# Mutating an antibody Fv against TusB

The target is the sulfurtransferase complex subunit TusB from Gammaproteobacteria: MTGRVHVLSKAPDHPRHQRCLTMLGPGDTLVLTATALKRLAHREPLDGVQAGRILALTEAPENLTLPPGCTAITHAAFVEQVLTAHQPVFW

The starting binder is an antibody Fv, numbered sequentially along each chain: VH: EVQLVESGGGLVQPGGSLRLSCVASGFTFSGYDMNWVRQAPGKGLEWLSYIIPNGGLIYYADSVKGRFTISRDNAKNSMYLQMNSLRAEDTAVYYCVREELYSGDSDDPSGFDSWGQGTLVTVSS VL: DIVMTQSPLSLPVTPGEPASISCRSSQSLEDDDIDYLDWYLQKPGQSPQLLIYLASNRASGVPDRFSGSGSGTDFTLKISRVEAEDVGVYYCMQDLLPDTFGQGTRLEIK

This is the structural model for those sequences.
């Protein structure tokens, strides 16, 4: 898998939010900040997101119950496992 | 008129359990994020937990994680807080709070815009 | 957790005079040019009520003598001319996860 990593912090109404989603492919990883996830999950299930993996960035994964299809990752694990493997795109 | 009414508070011994309820009226409950906030006597506010409309995203404060469980029943316009393993420091007034989520447009209102009157929980031997 | 620090904790004010309350956060509250900082007032015997959202926007029904300002880690609530009905405890809150409140500032008429 040689897909890209996309880091999305924008609310659903932000133009770059939709642009990010249209650029996703099935080999890509989507990383959501906790606030972006809250806003996205409120308006829409993660239904139709084309990424192969969806990660929620959080310092307290034990405190968080996530929607189906999404798993937590800490900042440390994100840096070590995700950023060092591919050049991220920040939206 | 938006109304949030808490119930289920009372006196309980350490290690005991209580279930708080919040009944909503005057708005479409199923469309809103909901929160629990508490205030110990003579102290400040402490956020405890939130839950999104479909229940799929929940977050707990460290102080209550593993002991408290938030839930909602949209058909009954109700939110709940199951409190287990209660401690003296859980003594507080518990507020049910509606949250208007930031829409992406800063001209739209957001924040904790409606609060119930609170229900008192006292944890004492 | 993001720590919210208010000052002063007690604020006696003469009616008609201005008041200013500071709120500082241990981390920036800014995300995409939006500062996720709200202000609440709890009047004696009442539940809290929203005053200011997103650092500077007045909630519905809040008089224009209340204003919020600041960005990043430093925020200020100002009351241009304090009235008797403004007595209570003022809290700042950050609305990133997890949410946290400041300790509160008690405003009293002297």
């Amino acid at each position: 898998m040689t897909g890209r990593v996309h880091v999305l912090s924008k609310a659903p109404d932000h133009p770059r939010h939709q642009r990010c989603l249209t650029m996703l492919g099935p080999g890509d990883t989507l990383v959501l900040t906790a606030t972006a996830l809250k806003r996205l999950a409120h308006r829409e299930p993660l239904d139709g997101v084309q990424a192969g993996r969806i990660l929620a960035l959080t310092e307290a994964p034990e405190n968080l119950t996530l929607p189906p299809g999404c798993t937590a990752i800490t900042h440390a694990a994100f840096v070590e496992q995700v950023l060092t493997a591919h050049q991220p795109v920040f939206w | 008129e938006v109304q949030l009414v808490e119930s289920g508070g009372g006196l309980v011994q350490p290690g005991g359990s209580l279930r708080l309820s919040c009944v909503a009226s005057g708005f479409t409950f199923s469309g809103y994020d909901m929160n629990w906030v508490r205030q110990a006597p003579g102290k400040g506010l402490e956020w405890l937990s939130y839950i999104i409309p479909n229940g799929g995203l929940i977050y707990y404060a460290d102080s209550v994680k593993g002991r408290f469980t938030i839930s909602r029943d949209n058909a009954k316009n109700s939110m709940y807080l199951q409190m287990n393993s209660l401690r003296a420091e859980d003594t507080a007034v518990y507020y049910c709070v509606r949250e208007e989520l930031y829409s992406g447009d800063s001209d739209d209102p957001s924040g904790f815009d409606s609060w119930g009157q609170g229900t008192l929980v006292t944890v004492s031997s | 957790d993001i720590v919210m620090t208010q000052s002063p904790l007690s604020l006696p004010v003469t009616p008609g005079e201005p008041a200013s309350i500071s709120c500082r956060s241990s981390q920036s509250l800014e995300d995409d040019d939006i500062d996720y900082l709200d202000w609440y007032l709890q009047k004696p015997g009442q539940s809290p009520q929203l005053l200011i959202y997103l650092a500077s926007n007045r909630a519905s029904g809040v008089p224009d003598r209340f204003s919020g300002s600041g960005s990043g880690t430093d925020f200020t609530l100002k009351i241009s001319r304090v009235e008797a009905e403004d007595v209570g405890v003022y809290y700042c809150m950050q609305d990133l996860l997890p949410d946290t409140f400041g300790q509160g500032t008690r405003l009293e008429i002297k």

The site on TusB includes a loop around Lys10 and His14, a helical stretch around Lys38 and Ala41, and a segment from Glu62 to Pro68. Initially, light CDR-L1 meets the first region, heavy CDR-H3 the second, and heavy CDR-H2 spans the second and third.

All structures and binding effects here come from computation, not measurement. Each mutant is built on and compared with the template, the best design so far.

## Heavy p.Gly56Arg + p.Leu57Gln + p.Tyr102Ser + light p.Leu97Gly

Is this combination harmful or helpful to the predicted complex? Harmful, and the mutant has no reliable pose. In the template, heavy Leu57 rests against TusB Leu37, Ala41, Leu64, Leu66 and Pro67, while the other mutated residues make little or no contact. Polar glutamine may suit that greasy patch poorly, though no single mutation can be blamed.

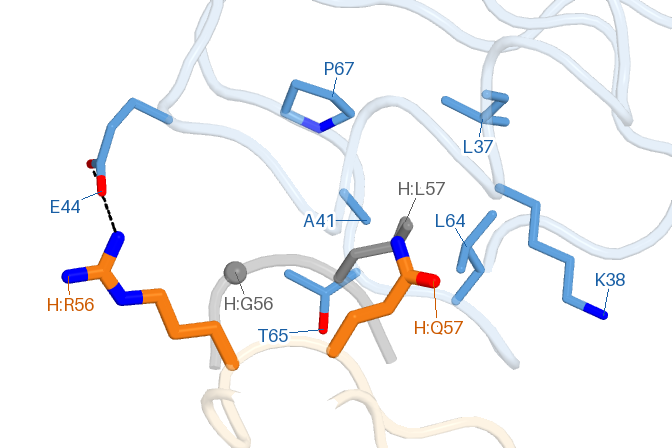
Heavy p.Leu57Gln + p.Gly56Arg near TusB Leu37, Ala41 and Pro67, with old side chains gray, new ones orange and target residues blue. Dashes in these pictures mark polar contacts in a single prediction; the discussion ignores those that don't recur across predictions.

## Heavy p.Leu57Thr + p.Tyr59Ala + p.Ser103Asn + p.Gly104Ile

Does this mutant bring stronger predicted binding than the template? No, binding weakens sharply, leaving its placement uncertain. Heavy Ser103 and Gly104 in CDR-H3 only graze TusB, but heavy Tyr59 lies against target Asn63 and Leu64. Shrinking both Tyr59 and Leu57 plausibly strips away much of the CDR-H2 packing surface.

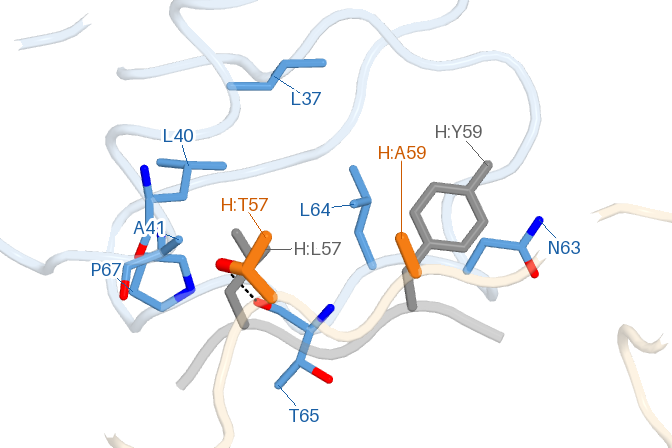
Heavy p.Leu57Thr + p.Tyr59Ala beside TusB Leu37, Ala41, Asn63 and Leu64.

## Heavy p.Tyr50Ile + p.Tyr59Ser + light p.Asp32Thr + p.Tyr36Phe

How does this set rate in the prediction: helps, hurts, or neutral? It hurts badly, and no dependable pose emerges. It removes the heavy-chain rings that lie against TusB Lys38, Asn63 and Leu64. It also neutralizes light Asp32, which forms salt bridges with target Lys10 and Arg16. Either loss could matter, whereas light Tyr36 only brushes target Arg39.

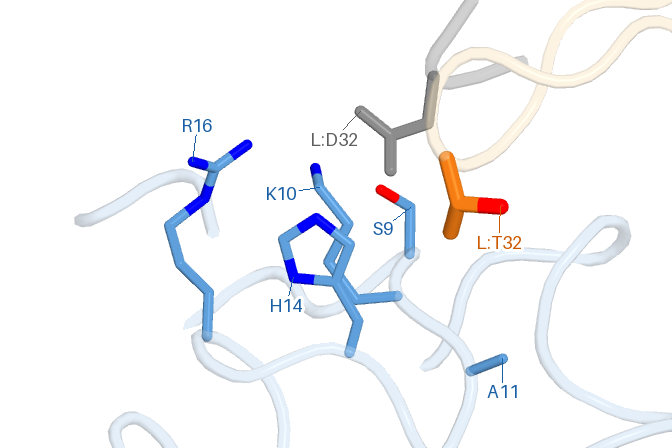
Light p.Asp32Thr beside TusB Lys10, His14 and Arg16.

## Heavy p.Ile52Ala + p.Tyr102Pro + p.Gly104Tyr + p.Pro109Glu

With these mutations, would the modelled binder hold TusB more firmly? Yes, more firmly, and this mutant becomes the template. Where heavy Gly104 only skims the target, Tyr104 packs against TusB Asp13, His14 and Pro15, with a backbone hydrogen bond to Asp13. Heavy Ala52 touches target Ala41 less than isoleucine does, position 102 stays marginal, and position 109 makes no lasting contact. The new ring is the likeliest contributor, but it is not tested alone.

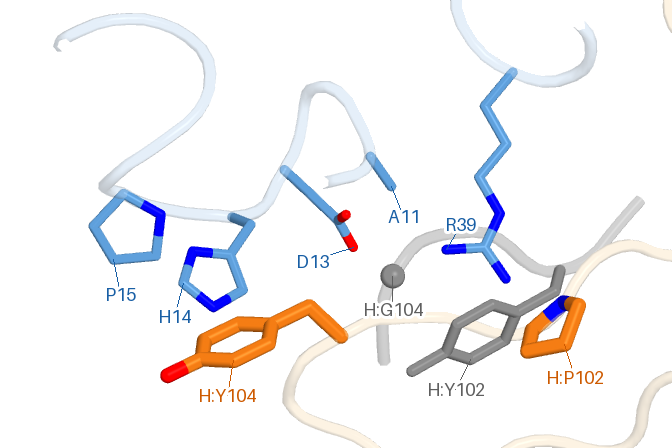
Heavy p.Gly104Tyr + p.Tyr102Pro with TusB Asp13, His14, Pro15 and Arg39.

## Light p.Tyr36Phe

If we introduce light p.Tyr36Phe, does predicted binding go down? No, it holds steady, and the template keeps tyrosine. In this template, light Tyr36 hydrogen-bonds to TusB Arg39. Phenylalanine lacks the hydroxyl and merely brushes target Thr35, so that bond appears dispensable.

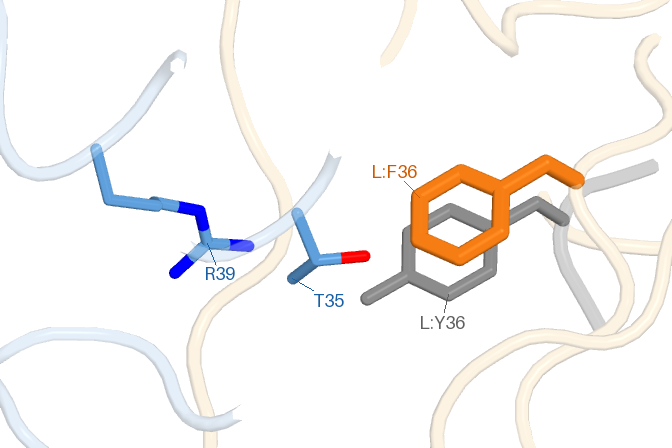
Light p.Tyr36Phe near TusB Thr35 and Arg39.

## Heavy p.Asp33Glu + p.Leu57Gly + p.Tyr59Trp + p.Ser103Asn

Do these mutations harm or help the computed complex? They harm it greatly, and the pose becomes unreliable. Glycine leaves no side chain at heavy 57 for the hydrophobic patch. Tryptophan is bulkier than heavy Tyr59, which now hydrogen-bonds to TusB Thr58, and lengthening heavy Asp33 may disturb its bond to target His42. These possible costs cannot be separated.

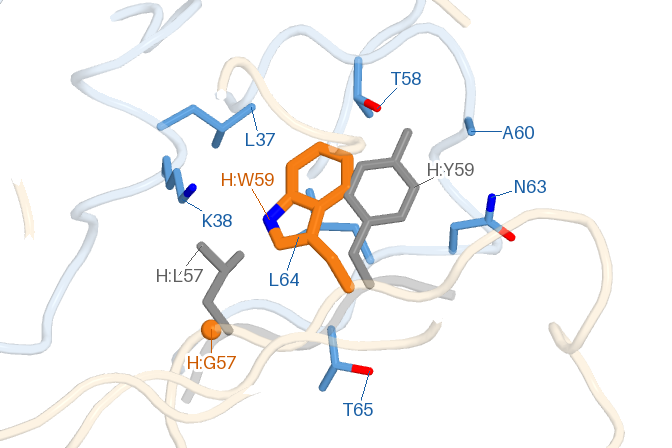
Heavy p.Tyr59Trp + p.Leu57Gly near TusB Leu37, Thr58, Asn63 and Leu64.

## Heavy p.Tyr50Asp + p.Ile58Asn + p.Tyr59Leu + light p.Asp31Thr

Is stronger binding expected from this mutant? No, much weaker binding, with no trustworthy pose. Both tyrosine rings disappear from CDR-H2, and light Asp31, which hydrogen-bonds to TusB Thr35, is replaced. Heavy Ile58 bonds to target Thr65 backbone to backbone, which asparagine could in principle preserve, so the lost rings are the more obvious suspects.

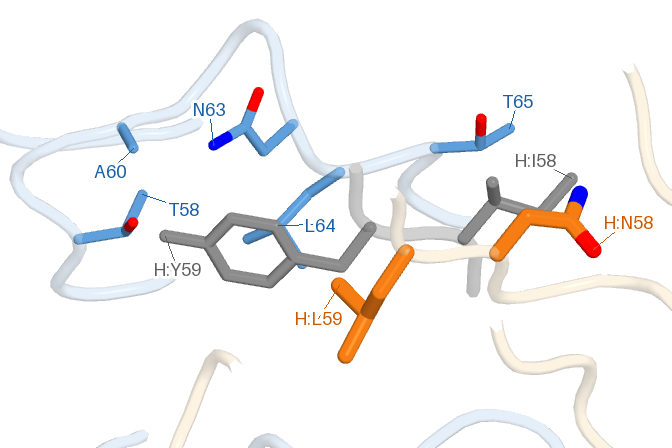
Heavy p.Tyr59Leu + p.Ile58Asn beside TusB Thr58, Asn63, Leu64 and Thr65.

## Light p.Asp95Thr + p.Leu97Ile

Does this CDR-L3 pair help, hurt, or leave predicted binding alone? It is neutral, and is not kept. Light Asp95 gives up a salt bridge with TusB Lys38, and position 97 loses a faint touch on target Ala34. Elsewhere, light Asp32 loses its bridge to target Lys10, and some heavy-chain packing goes. The contacts do not explain why these losses cost so little.

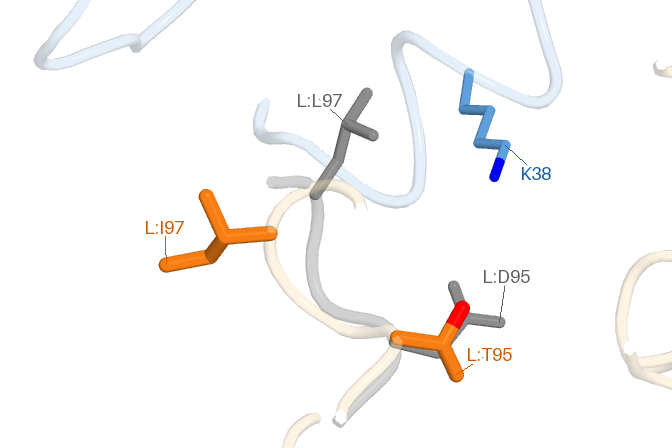
Light p.Leu97Ile + p.Asp95Thr with TusB Lys38.

## Heavy p.Gly56Leu

Would heavy p.Gly56Leu give a firmer predicted hold? Yes, and it joins the template. Glycine barely reaches TusB, whereas leucine packs against target Pro67, a nonpolar ring suited to an aliphatic partner.

The neighbors shift too. Heavy Asn54 gains hydrogen bonds to the backbone of target Leu40 and His42, and heavy Leu57 settles against Leu40, while heavy Asp33, Tyr50 and Pro53 lose contacts. The benefit may reflect both the added packing and this reseating of CDR-H2.

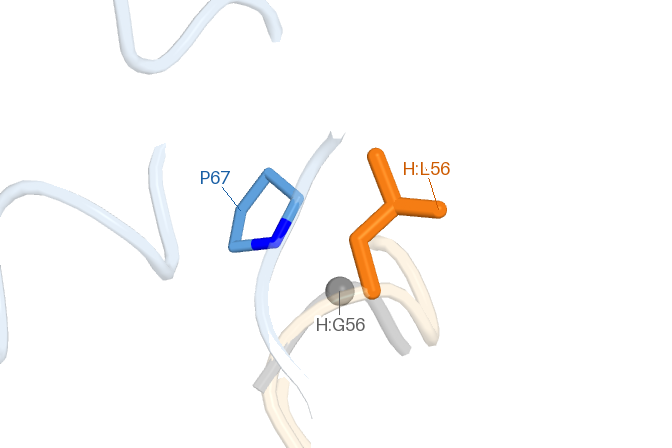
Heavy p.Gly56Leu beside TusB Pro67.

## Heavy p.Ala52Leu + p.Glu99Leu + p.Ser103Gly + p.Tyr104Gly

If we make these mutations, does computed binding drop? Yes, steeply, and no convincing pose remains. Heavy Glu99 can no longer form its salt bridge with TusB Lys38. The glycines remove the side chains of heavy Ser103, which hydrogen-bonds to target Asp13, and Tyr104, which covers Asp13 to Pro15. Leucine at heavy 52 might also crowd target Ala41, although the starting design accommodates isoleucine there.

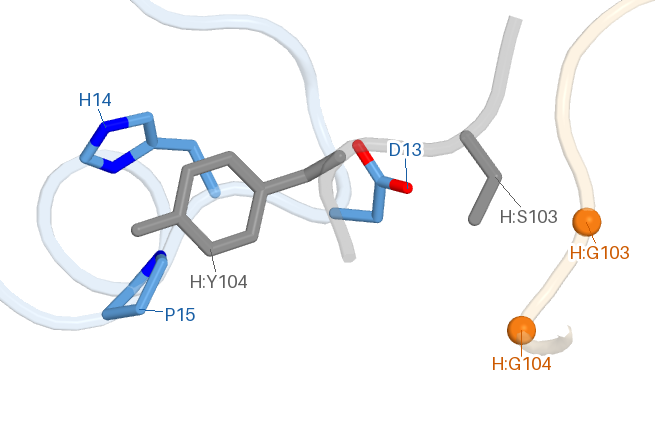
Heavy p.Tyr104Gly + p.Ser103Gly laid onto the template's pose, with TusB Asp13, His14 and Pro15.

## Heavy p.Gly31Asp

Is heavy p.Gly31Asp harmful or helpful in the model? Neither; it is roughly neutral, so the template stands. In CDR-H1, glycine makes no steady contact and aspartate only grazes TusB His42. Heavy Tyr50 and Pro53 regain packing while heavy Asn54 loses its bonds to the target backbone, changes that may offset each other.

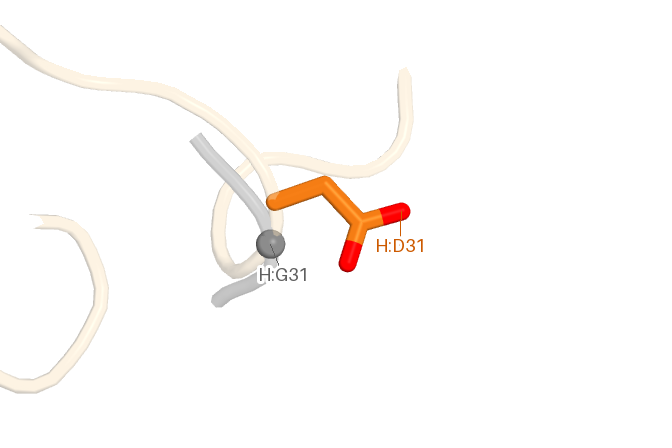
Heavy p.Gly31Asp, with no target residue close enough to be drawn.

## Heavy p.Pro53Lys + p.Leu57Arg + light p.Asp32Glu + p.Tyr36Met

Does this combination strengthen predicted binding? No, binding falls far below the template's, and the pose is unresolved. Positive charges replace heavy Pro53 and Leu57 beside nonpolar TusB Ala41 and Leu40, on a face already bearing Lys38 and Arg43. That looks unfavorable, but changing light Asp32, the partner of target Lys10, His14 and Arg16, or light Tyr36, which rests on Thr35, could also contribute.

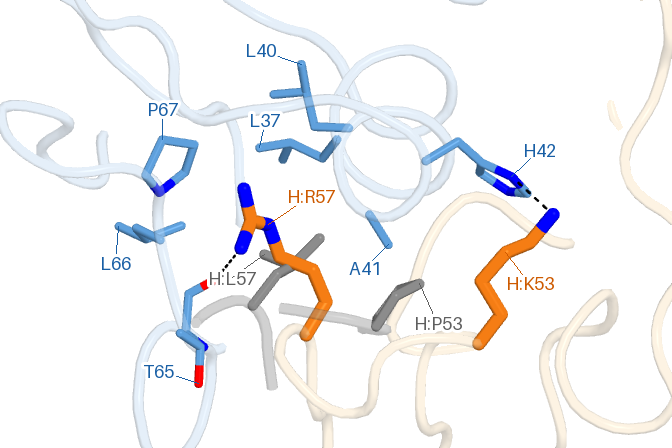
Heavy p.Leu57Arg + p.Pro53Lys near TusB Leu40, Ala41, His42 and Pro67.

## Heavy p.Gly31Asp + p.Leu57Tyr

What is the predicted verdict on this pair: helps, hurts, or neutral? Neutral, and neither mutation is adopted here. Heavy Tyr57 trades leucine's contact with TusB Leu40 for packing on Leu37, Lys38, Leu66 and Pro67. Heavy Asp31 makes a backbone hydrogen bond with target His42, but heavy Asn54 again loses its bonds. The patch seems to accept an aromatic ring without rewarding it.

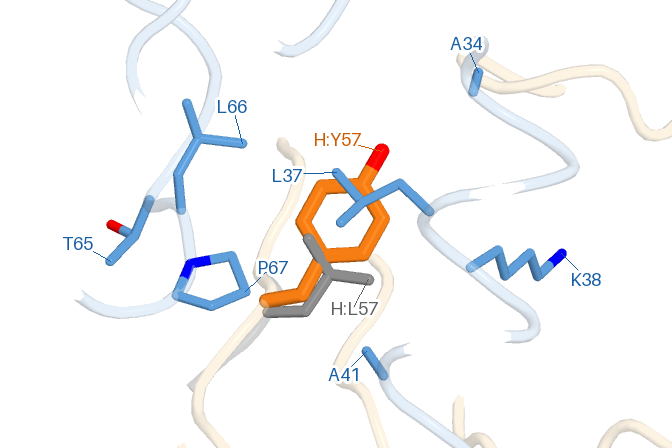
Heavy p.Leu57Tyr among TusB Leu37, Lys38, Leu66 and Pro67.

## Heavy p.Gly31Asp + p.Leu101Tyr

Would this mutant be expected to grip TusB more firmly? Yes, more firmly, and both mutations enter the template. Heavy Asp31 now forms a salt bridge with target Arg43, though light Asp32 loses its bridge to Arg16. Heavy Tyr101 packs on target Lys38 as leucine does, perhaps offering the lysine a broader surface. Since p.Gly31Asp alone is neutral, the gain appears to need the tyrosine, either by itself or together with the aspartate.

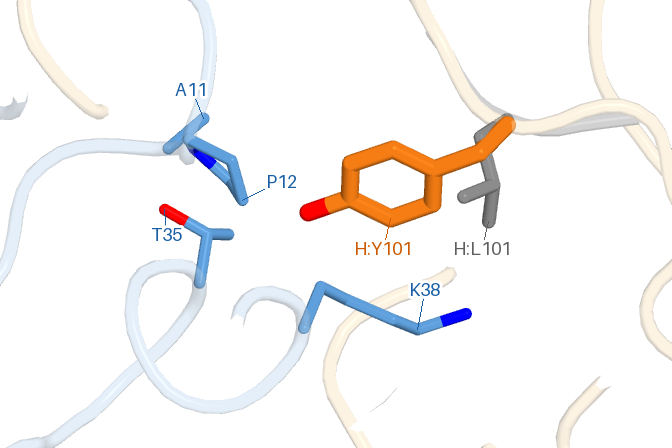
Heavy p.Leu101Tyr near TusB Ala11, Pro12, Thr35 and Lys38.

## Heavy p.Asn54Arg

If we introduce heavy p.Asn54Arg, does predicted binding go down? Yes, it drops sharply, so asparagine stays. Heavy Asn54 hydrogen-bonds to the backbone of TusB Leu40 and His42 and packs on Ala41. Arginine does neither, only brushing target Arg43 and Glu44, and heavy Leu57 shifts from Leu40 to Leu64. Other mutants lose those bonds at little cost, so arginine's bulk or its charge near Arg43 probably adds to the penalty.

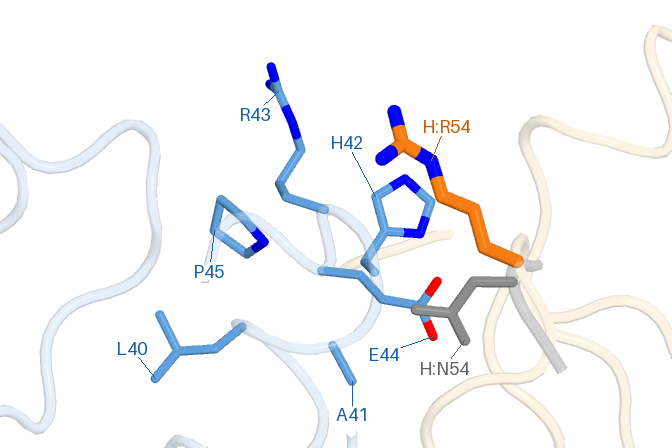
Heavy p.Asn54Arg beside TusB Leu40, His42, Arg43 and Glu44.

## What TusB asks of a binder

The best design carries heavy p.Gly31Asp + p.Ile52Ala + p.Gly56Leu + p.Leu101Tyr + p.Tyr102Pro + p.Gly104Tyr + p.Pro109Glu, with the light chain unchanged: VH: EVQLVESGGGLVQPGGSLRLSCVASGFTFSDYDMNWVRQAPGKGLEWLSYIAPNGLLIYYADSVKGRFTISRDNAKNSMYLQMNSLRAEDTAVYYCVREEYPSYDSDDESGFDSWGQGTLVTVSS VL: DIVMTQSPLSLPVTPGEPASISCRSSQSLEDDDIDYLDWYLQKPGQSPQLLIYLASNRASGVPDRFSGSGSGTDFTLKISRVEAEDVGVYYCMQDLLPDTFGQGTRLEIK

Its predicted binding is far better than the starting design's, with moderate confidence in the modelled interface.

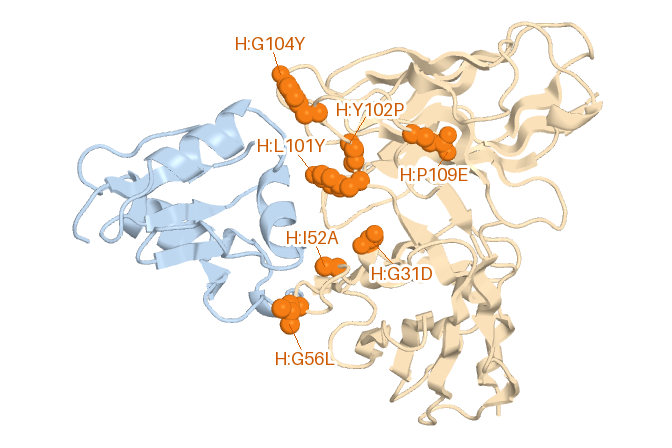
The final complex, with TusB pale blue, the binder pale orange and side chains that differ from the start as orange spheres.

The predictions favor a CDR-H2 with leucine at heavy 56 against target Pro67, leucine or tyrosine at 57 on the hydrophobic patch, and compact, polar Asn54 bonding to the target backbone. Heavy Ile58 and Tyr60 pair backbone to backbone with target Thr65 and Asn63, flanking Tyr59 on Leu64.

They also favor acids and aromatic rings at the target's basic residues. Heavy Asp33, Glu99, Tyr50 and Tyr101 surround target Lys38, and heavy Asp31 meets Arg43. Heavy Tyr104 and light Asp32 cover the loop from target Lys10 to Pro15.

The clearest thing to avoid is arginine at heavy 54. Small, strongly polar or charged residues at heavy 57, and replacements for heavy Tyr50 or Tyr59, also accompany weaker predicted binding, though only ever alongside other mutations.